The binder covered a stretch of β-sheet on ketosteroid isomerase, together with the adjoining loops, where aromatic and aliphatic side chains lay among charged ones. It was a 66-residue minibinder that met this surface with two helices and the loop between them.

Target sequence: MTREEMDELFERHCAAEAANDVDAIMDTLAEDVEHDAVGDPQGTLRDPAAIAQRYRDLFDAISEDKMETVHRYYGEDFFVDESHWYGRATGTFLGIPGGNRPIDFRILHVCEIRDDKISRENVWLDTAAIMQQLTAPA

Starting binder: SDDEDELAAILAYHMARNAHSESDAEDRLLARMSPEALERVIAHLERQLPPEEFAPLRARVERFMQ

Structure prediction before any mutation:
Amino acid sequence: MTREEMDELFERHCAAEAANDVDAIMDTLAEDVEHDAVGDPQGTLRDPAAIAQRYRDLFDAISEDKMETVHRYYGEDFFVDESHWYGRATGTFLGIPGGNRPIDFRILHVCEIRDDKISRENVWLDTAAIMQQLTAPA
Amino acid sequence: SDDEDELAAILAYHMARNAHSESDAEDRLLARMSPEALERVIAHLERQLPPEEFAPLRARVERFMQ
């Protein structure tokens, strides 16, 4: 997969996330994808229904205004994307009531590729920054 | 390279801020990095963390430098 093809795949994935379109998100993932939201107590998910539910739970907690790529790195069969995410905590996020507060944080994706699909997605949120923002005095 | 230094800095930042994670996600990326890039991860972690928090992460990264 070329760098341009990896860019197009990830941009399609991110556009689906911004639209809260779970079916379109799943279309960018391999049938046997592994999904790890680092720090999530459920760990790595392999069941498509569970992965879809992880996305629905996320969309219940936060609402994206924009996400901007800061850096992208390409390996032969994986890519790394560091982005800055901007939006609001519209629900309970990381166990903390969001209060519809604006939040922004760095987010890291490491996506492994097989057969033109994401075969393993690893994602890190800057949980320290998020918790600081959600627990700060109003 | 500049790309490898930036990758190492990015990974070190997220490792340091998620230091208590039990996920293998970091290990999967570390396994794909050159020994030179792994040394840069260690250097970035040392600059960001007190010795008590740095030591276990150093040991984790060093497992990939055999």
């Amino acid at each position: 997969m070329t760098r341009e093809e990896m860019d197009e795949l990830f941009e399609r994935h991110c556009a689906a996330e911004a639209a809260n379109d779970v079916d379109a998100i799943m279309d960018t993932l391999a049938e046997d994808v592994e999904h790890d939201a680092v720090g999530d107590p459920q760990g790595t998910l392999r069941d498509p229904a569970a992965i879809a539910q992880r996305y629905r739970d996320l969309f219940d907690a936060i609402s994206e205004d924009k996400m901007e790529t800061v850096h992208r790195y390409y390996g032969e069969d994986f890519f790394v994307d560091e982005s800055h995410w901007y939006g609001r905590a519209t629900g309970t996020f990381l166990g903390i009531p969001g209060g519809n507060r604006p939040i922004d944080f760095r987010i890291l994706h490491v996506c492994e590729i097989r057969d033109d699909k994401i075969s393993r997605e690893n994602v890190w949120l800057d949980t320290a920054a998020i918790m600081q923002q959600l627990t700060a005095p109003a | 390279s500049d790309d490898e230094d930036e990758l190492a800095a990015i990974l070190a930042y997220h490792m340091a801020r998620n230091a208590h994670s039990e996920s293998d996600a970091e290990d999967r990326l570390l396994a794909r990095m050159s020994p030179e890039a792994l040394e840069r991860v260690i250097a970035h972690l040392e600059r960001q963390l007190p010795p008590e928090e740095f030591a276990p992460l150093r040991a984790r990264v060093e497992r990939f430098m055999q």

Every structure and binding outcome here was computed rather than measured. Each candidate was made from the incumbent, the best design so far, and only mutations that beat it were carried forward. Unless marked otherwise, positions up to 32 refer to the binder and higher numbers to the target.

With E26N present, the binder's predicted hold on the target loosened sharply. In helix 2, E26 had rested against the target's W124 and hydrogen-bonded to it. Asparagine, shorter and uncharged, kept no consistent contact, probably because it could not reach the ring.

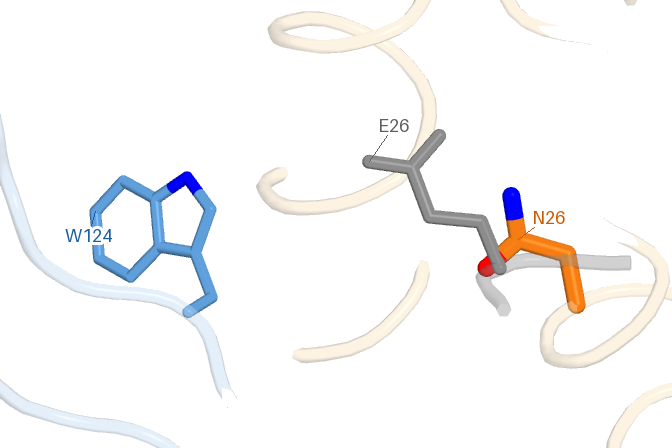
E26N beside target W124, with the old side chain gray, the new one orange and target residues blue. Dashes in these pictures mark polar contacts in a single prediction; the discussion ignores those that don't recur across predictions.

The modelled interaction between the target and the R32L variant suffered badly. R32, in helix 2, had lain against F78 and formed salt bridges with D77 and E112. The candidate could not be placed reliably, but losing a positive charge beside these acids was a plausible cause.

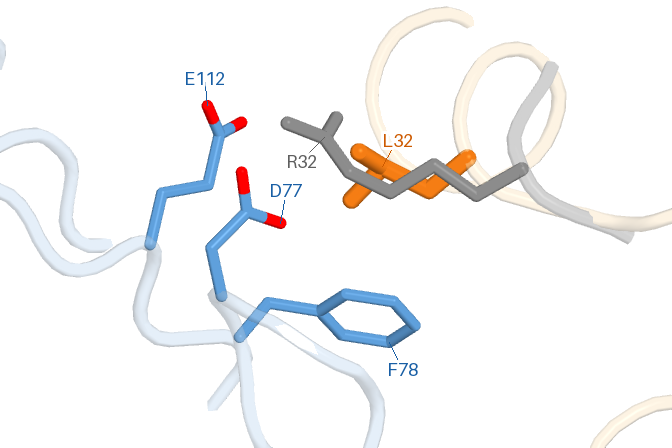
R32L with target D77, F78 and E112.

Against the target, the Y13L form was predicted to perform far worse than the incumbent. The helix 1 tyrosine had leaned on R106 and D126 and hydrogen-bonded to the latter. Leucine, lacking both ring and hydroxyl, merely grazed R106, and contacts earlier in the helix shifted around H71 and Y73.

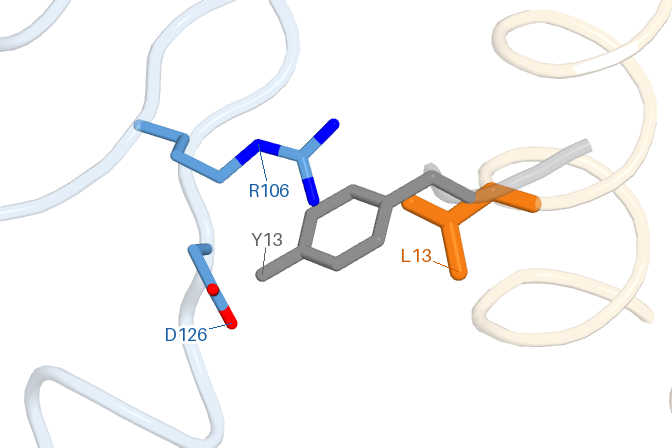
Y13L with target R106 and D126.

For S23V, the computed binding verdict was strongly unfavorable. The loop serine had hydrogen-bonded to the target's D36. Valine kept the contact with V38 and reached W124, but the D36 bond vanished, as did the hydrogen bond from E26 to W124. Extra nonpolar contact apparently could not replace them.

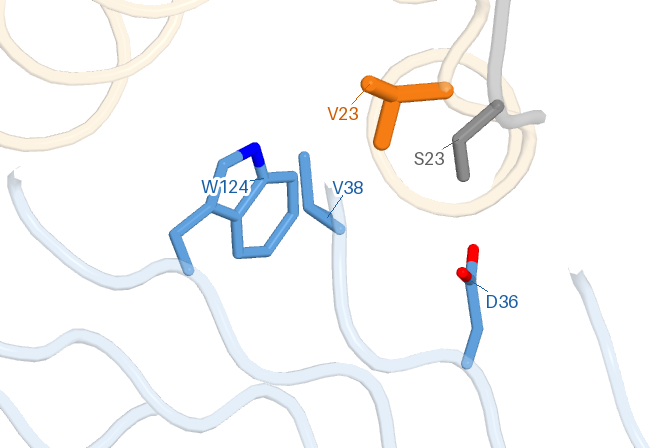
S23V with target D36, V38 and W124.

N18D seemed to diminish predicted affinity greatly. N18, in helix 1, had only brushed W124, L125 and T127, and aspartate found no lasting partner. Binder D3 gained a salt bridge to target R3, but I10, H14 and R17 all lost packing, suggesting that the cost was spread along the helix.

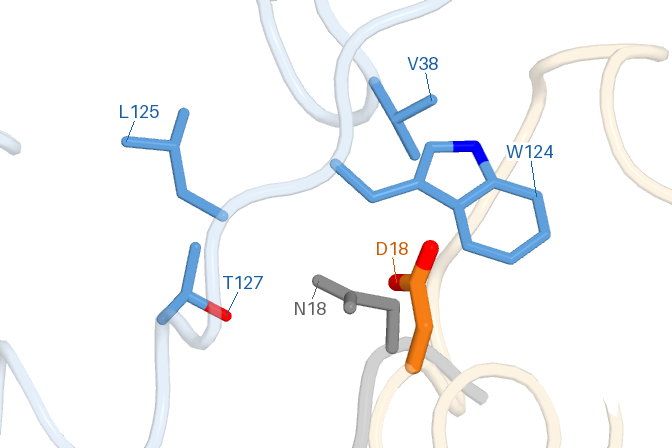
N18D with target V38, W124, L125 and T127.

For the binder carrying I10T+N18F, the predicted association was favored, and this candidate became the incumbent. Where asparagine had hardly engaged, F18 settled against V38, G39 and W124. In the same helix, T10 kept isoleucine's contacts with E82 and L108 but not H71, and R17 lost its packing on D126. The new ring was the likelier source of the gain, although neither mutation was tried alone.

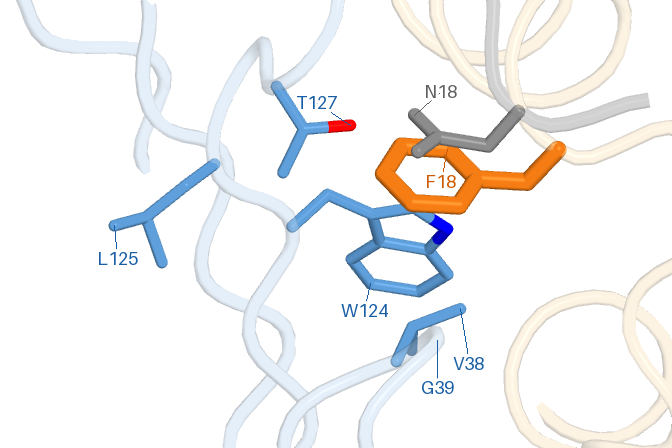
N18F with target V38, G39, W124, L125 and T127.

Once A25V was added, the modelled grip slackened considerably. The helix 2 alanine had sat against N122 and W124, and valine touched V110 as well. However, Y13 lost packing on D126, and H14 lost both its R106 contact and a hydrogen bond to E82. The added bulk may have disturbed the seating of helix 1.

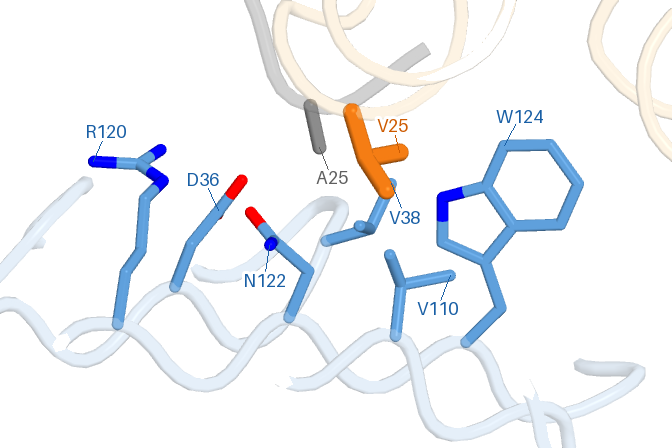
A25V with target D36, V38, V110, R120, N122 and W124.

The R28Y variant's computed interaction with the target suffered heavily. R28, in helix 2, had paired with E112 while lying against the like-charged R120. Tyrosine packed against F78 and E112 but offered no salt bridge, which apparently mattered more than relief from repulsion. Y13 and H14 also lost the same contacts as with A25V.

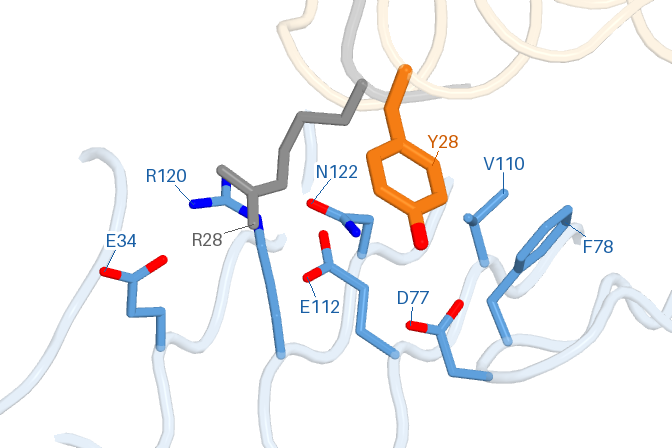
R28Y with target residues including F78, E112 and R120.

The D3Y+E6T form performed far worse than the incumbent in the prediction. Early in helix 1, D3 had touched the target's Y73 and E6 its H71. No trustworthy arrangement emerged for the candidate, so contacts could not explain the loss, and neither mutation could be singled out.

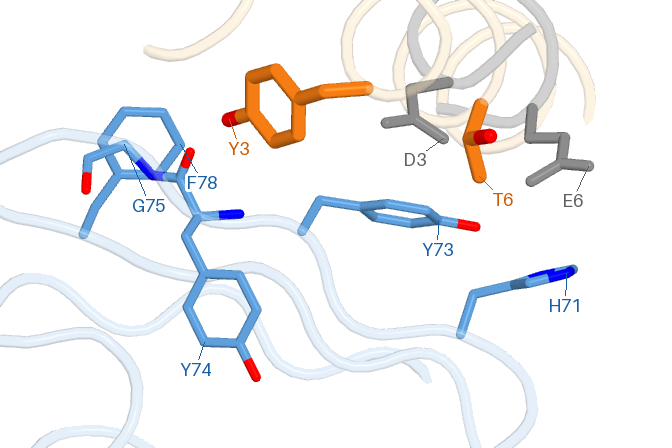
D3Y+E6T with target H71, Y73, Y74, G75 and F78.

On D24N, the predicted binding verdict was roughly neutral, and the incumbent stayed. The loop aspartate had formed a salt bridge with R120 while sitting near the negative D36. Asparagine hydrogen-bonded to R120 instead, so the lost attraction and the lost repulsion may have cancelled.

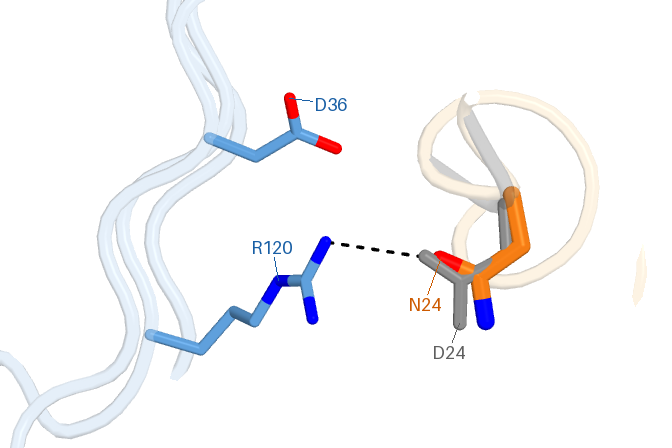
D24N with target D36 and R120.

R17A appeared to lower computed affinity. In the incumbent, this helix 1 arginine only skimmed D126, and alanine made no stable contact. H14 also lost its links to E82 and R106, so the arginine may have helped by steadying its neighbor or by attracting D126 from a distance.

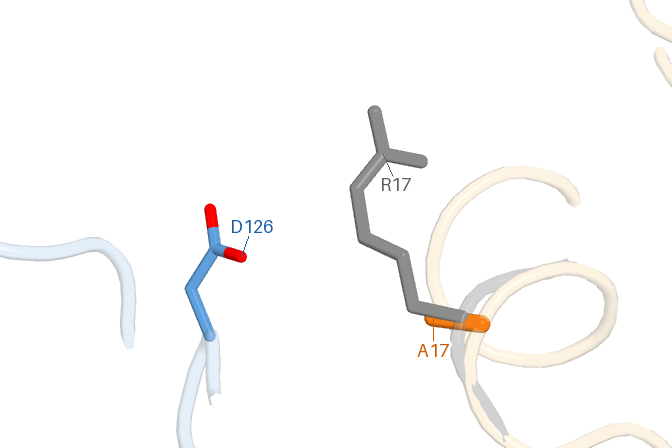
R17A with target D126.

With E6R, the modelled association was favored over the incumbent's, and the mutation was kept. Arginine lay against H71 as glutamate had, and added a salt bridge to E82. D3 gained contact with H71, while H14 gave up its hydrogen bond to E82. The new charge pair presumably outweighed that loss and the nearness of the positive R106.

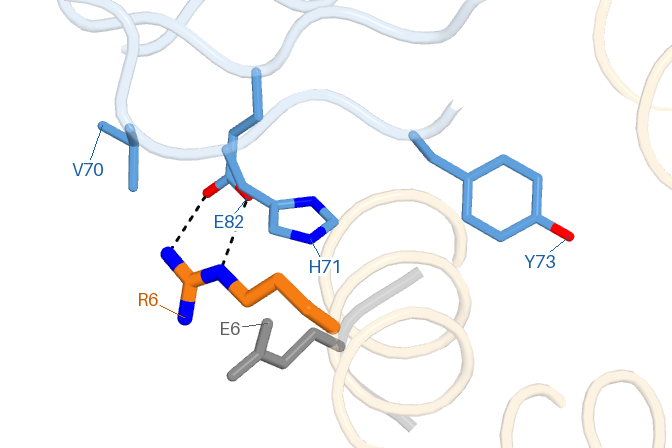
E6R with target V70, H71, Y73 and E82.

When H14L+R32K was present, the binder's expected hold weakened greatly. K32 preserved the incumbent's F78 contact and E112 salt bridge, whereas L14, in helix 1, kept L108 and W124 but lost R106. Among other shifts, T10 and R17 gained polar contacts and E26 lost its hydrogen bond to W124. The local changes cast more suspicion on H14L, without isolating it.

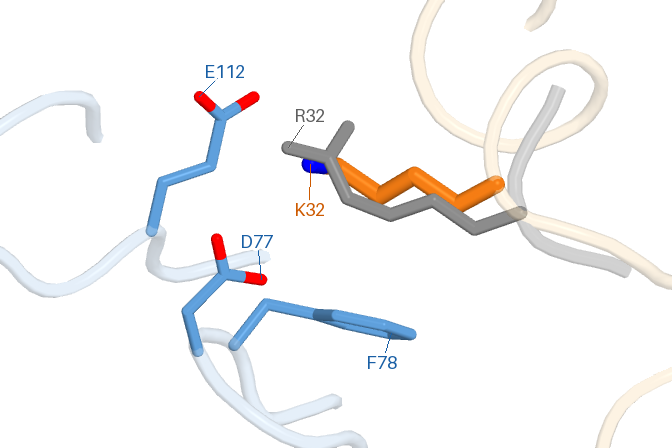
R32K with target D77, F78 and E112.

The predicted interaction of the D3P+L29A variant with the target deteriorated severely. D3 had hydrogen-bonded to H71 and touched Y73, while L29, in helix 2, had nestled among F78, V80 and V110. The candidate's placement was uncertain. Proline can disturb a helix and alanine covers less nonpolar surface, so either could have contributed.

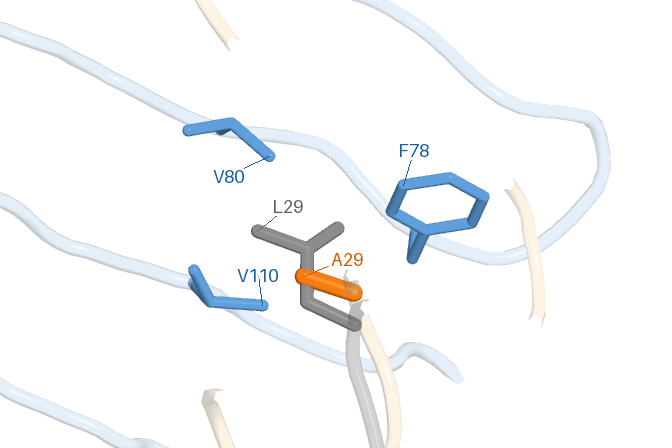
L29A, laid onto the earlier design's pose, with target F78, V80 and V110.

Against the target, R6Q+S23R was computed to fare much worse than the incumbent. It removed both the charge that paired with E82 and the small hydroxyl that bonded to D36. With no dependable model of this complex, the share of each mutation remained unknown.

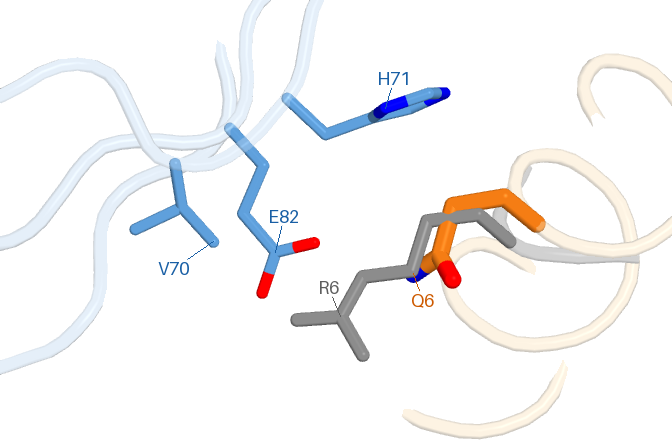
R6Q with target V70, H71 and E82.

For H14F, the modelled binding verdict was favorable, and the candidate replaced the incumbent. Phenylalanine retained histidine's contacts with R106, L108 and W124 and extended to I107 and D126. A larger, less polar ring seemed to cover this part of the sheet more fully.

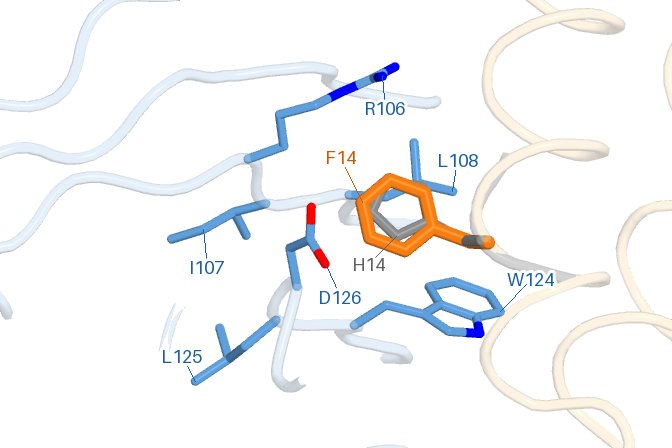
H14F with target R106, I107, L108, W124, L125 and D126.

F14V seemed to cut predicted affinity steeply. Valine still met L108 and W124 but fell short of R106, I107 and D126, and Y13 lost packing on D126. New contacts from T10 and R32 evidently did not compensate. As with leucine earlier, the pattern suggested that position 14 benefited from the reach of a flat ring.

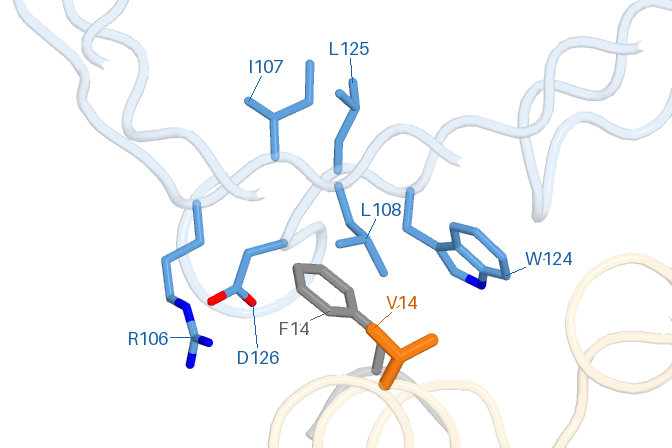
F14V with target R106, I107, L108, W124, L125 and D126.

The best design overall carried E6R+I10T+H14F+N18F. It was predicted to bind far better than the starting binder, and its interface was modelled with confidence.

Final binder: SDDEDRLAATLAYFMARFAHSESDAEDRLLARMSPEALERVIAHLERQLPPEEFAPLRARVERFMQ

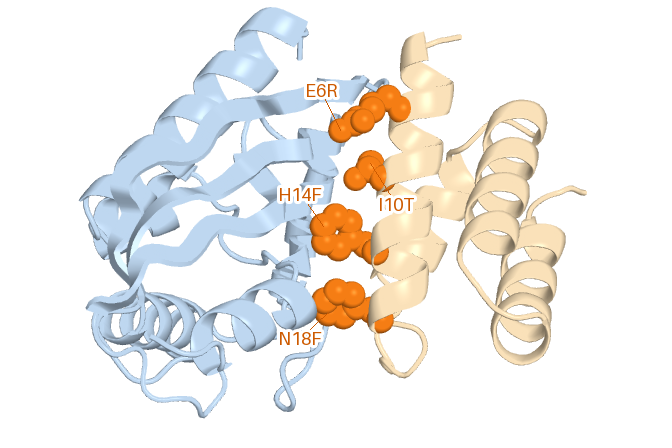
The whole final complex, with the target pale blue, the binder pale orange and side chains that differ from the start as orange spheres.

Taken together, the predictions favored a binder that laid aromatic rings across the target's sheet and neighboring loops: tyrosine at 13 against R106 and D126, phenylalanine at 14 over L108 and W124, and probably phenylalanine at 18 beside V38, which arrived together with threonine at 10. Near W124 they preferred a small alanine at 25 and a glutamate at 26 long enough to hydrogen-bond. Leucine at 29 covered V80 and V110, although its contribution was never isolated.

Around that core, they favored arginine at 6 facing E82, arginines at 28 and 32 facing E112, serine at 23 bonded to D36, and arginine over alanine at 17. Position 24 accepted either aspartate or asparagine. The changes to avoid, by these predictions, were valine at 23 or 25, aspartate at 18, aliphatic replacements for the rings at 13 and 14, a shorter neutral side chain at 26, and loss of positive charge opposite E112.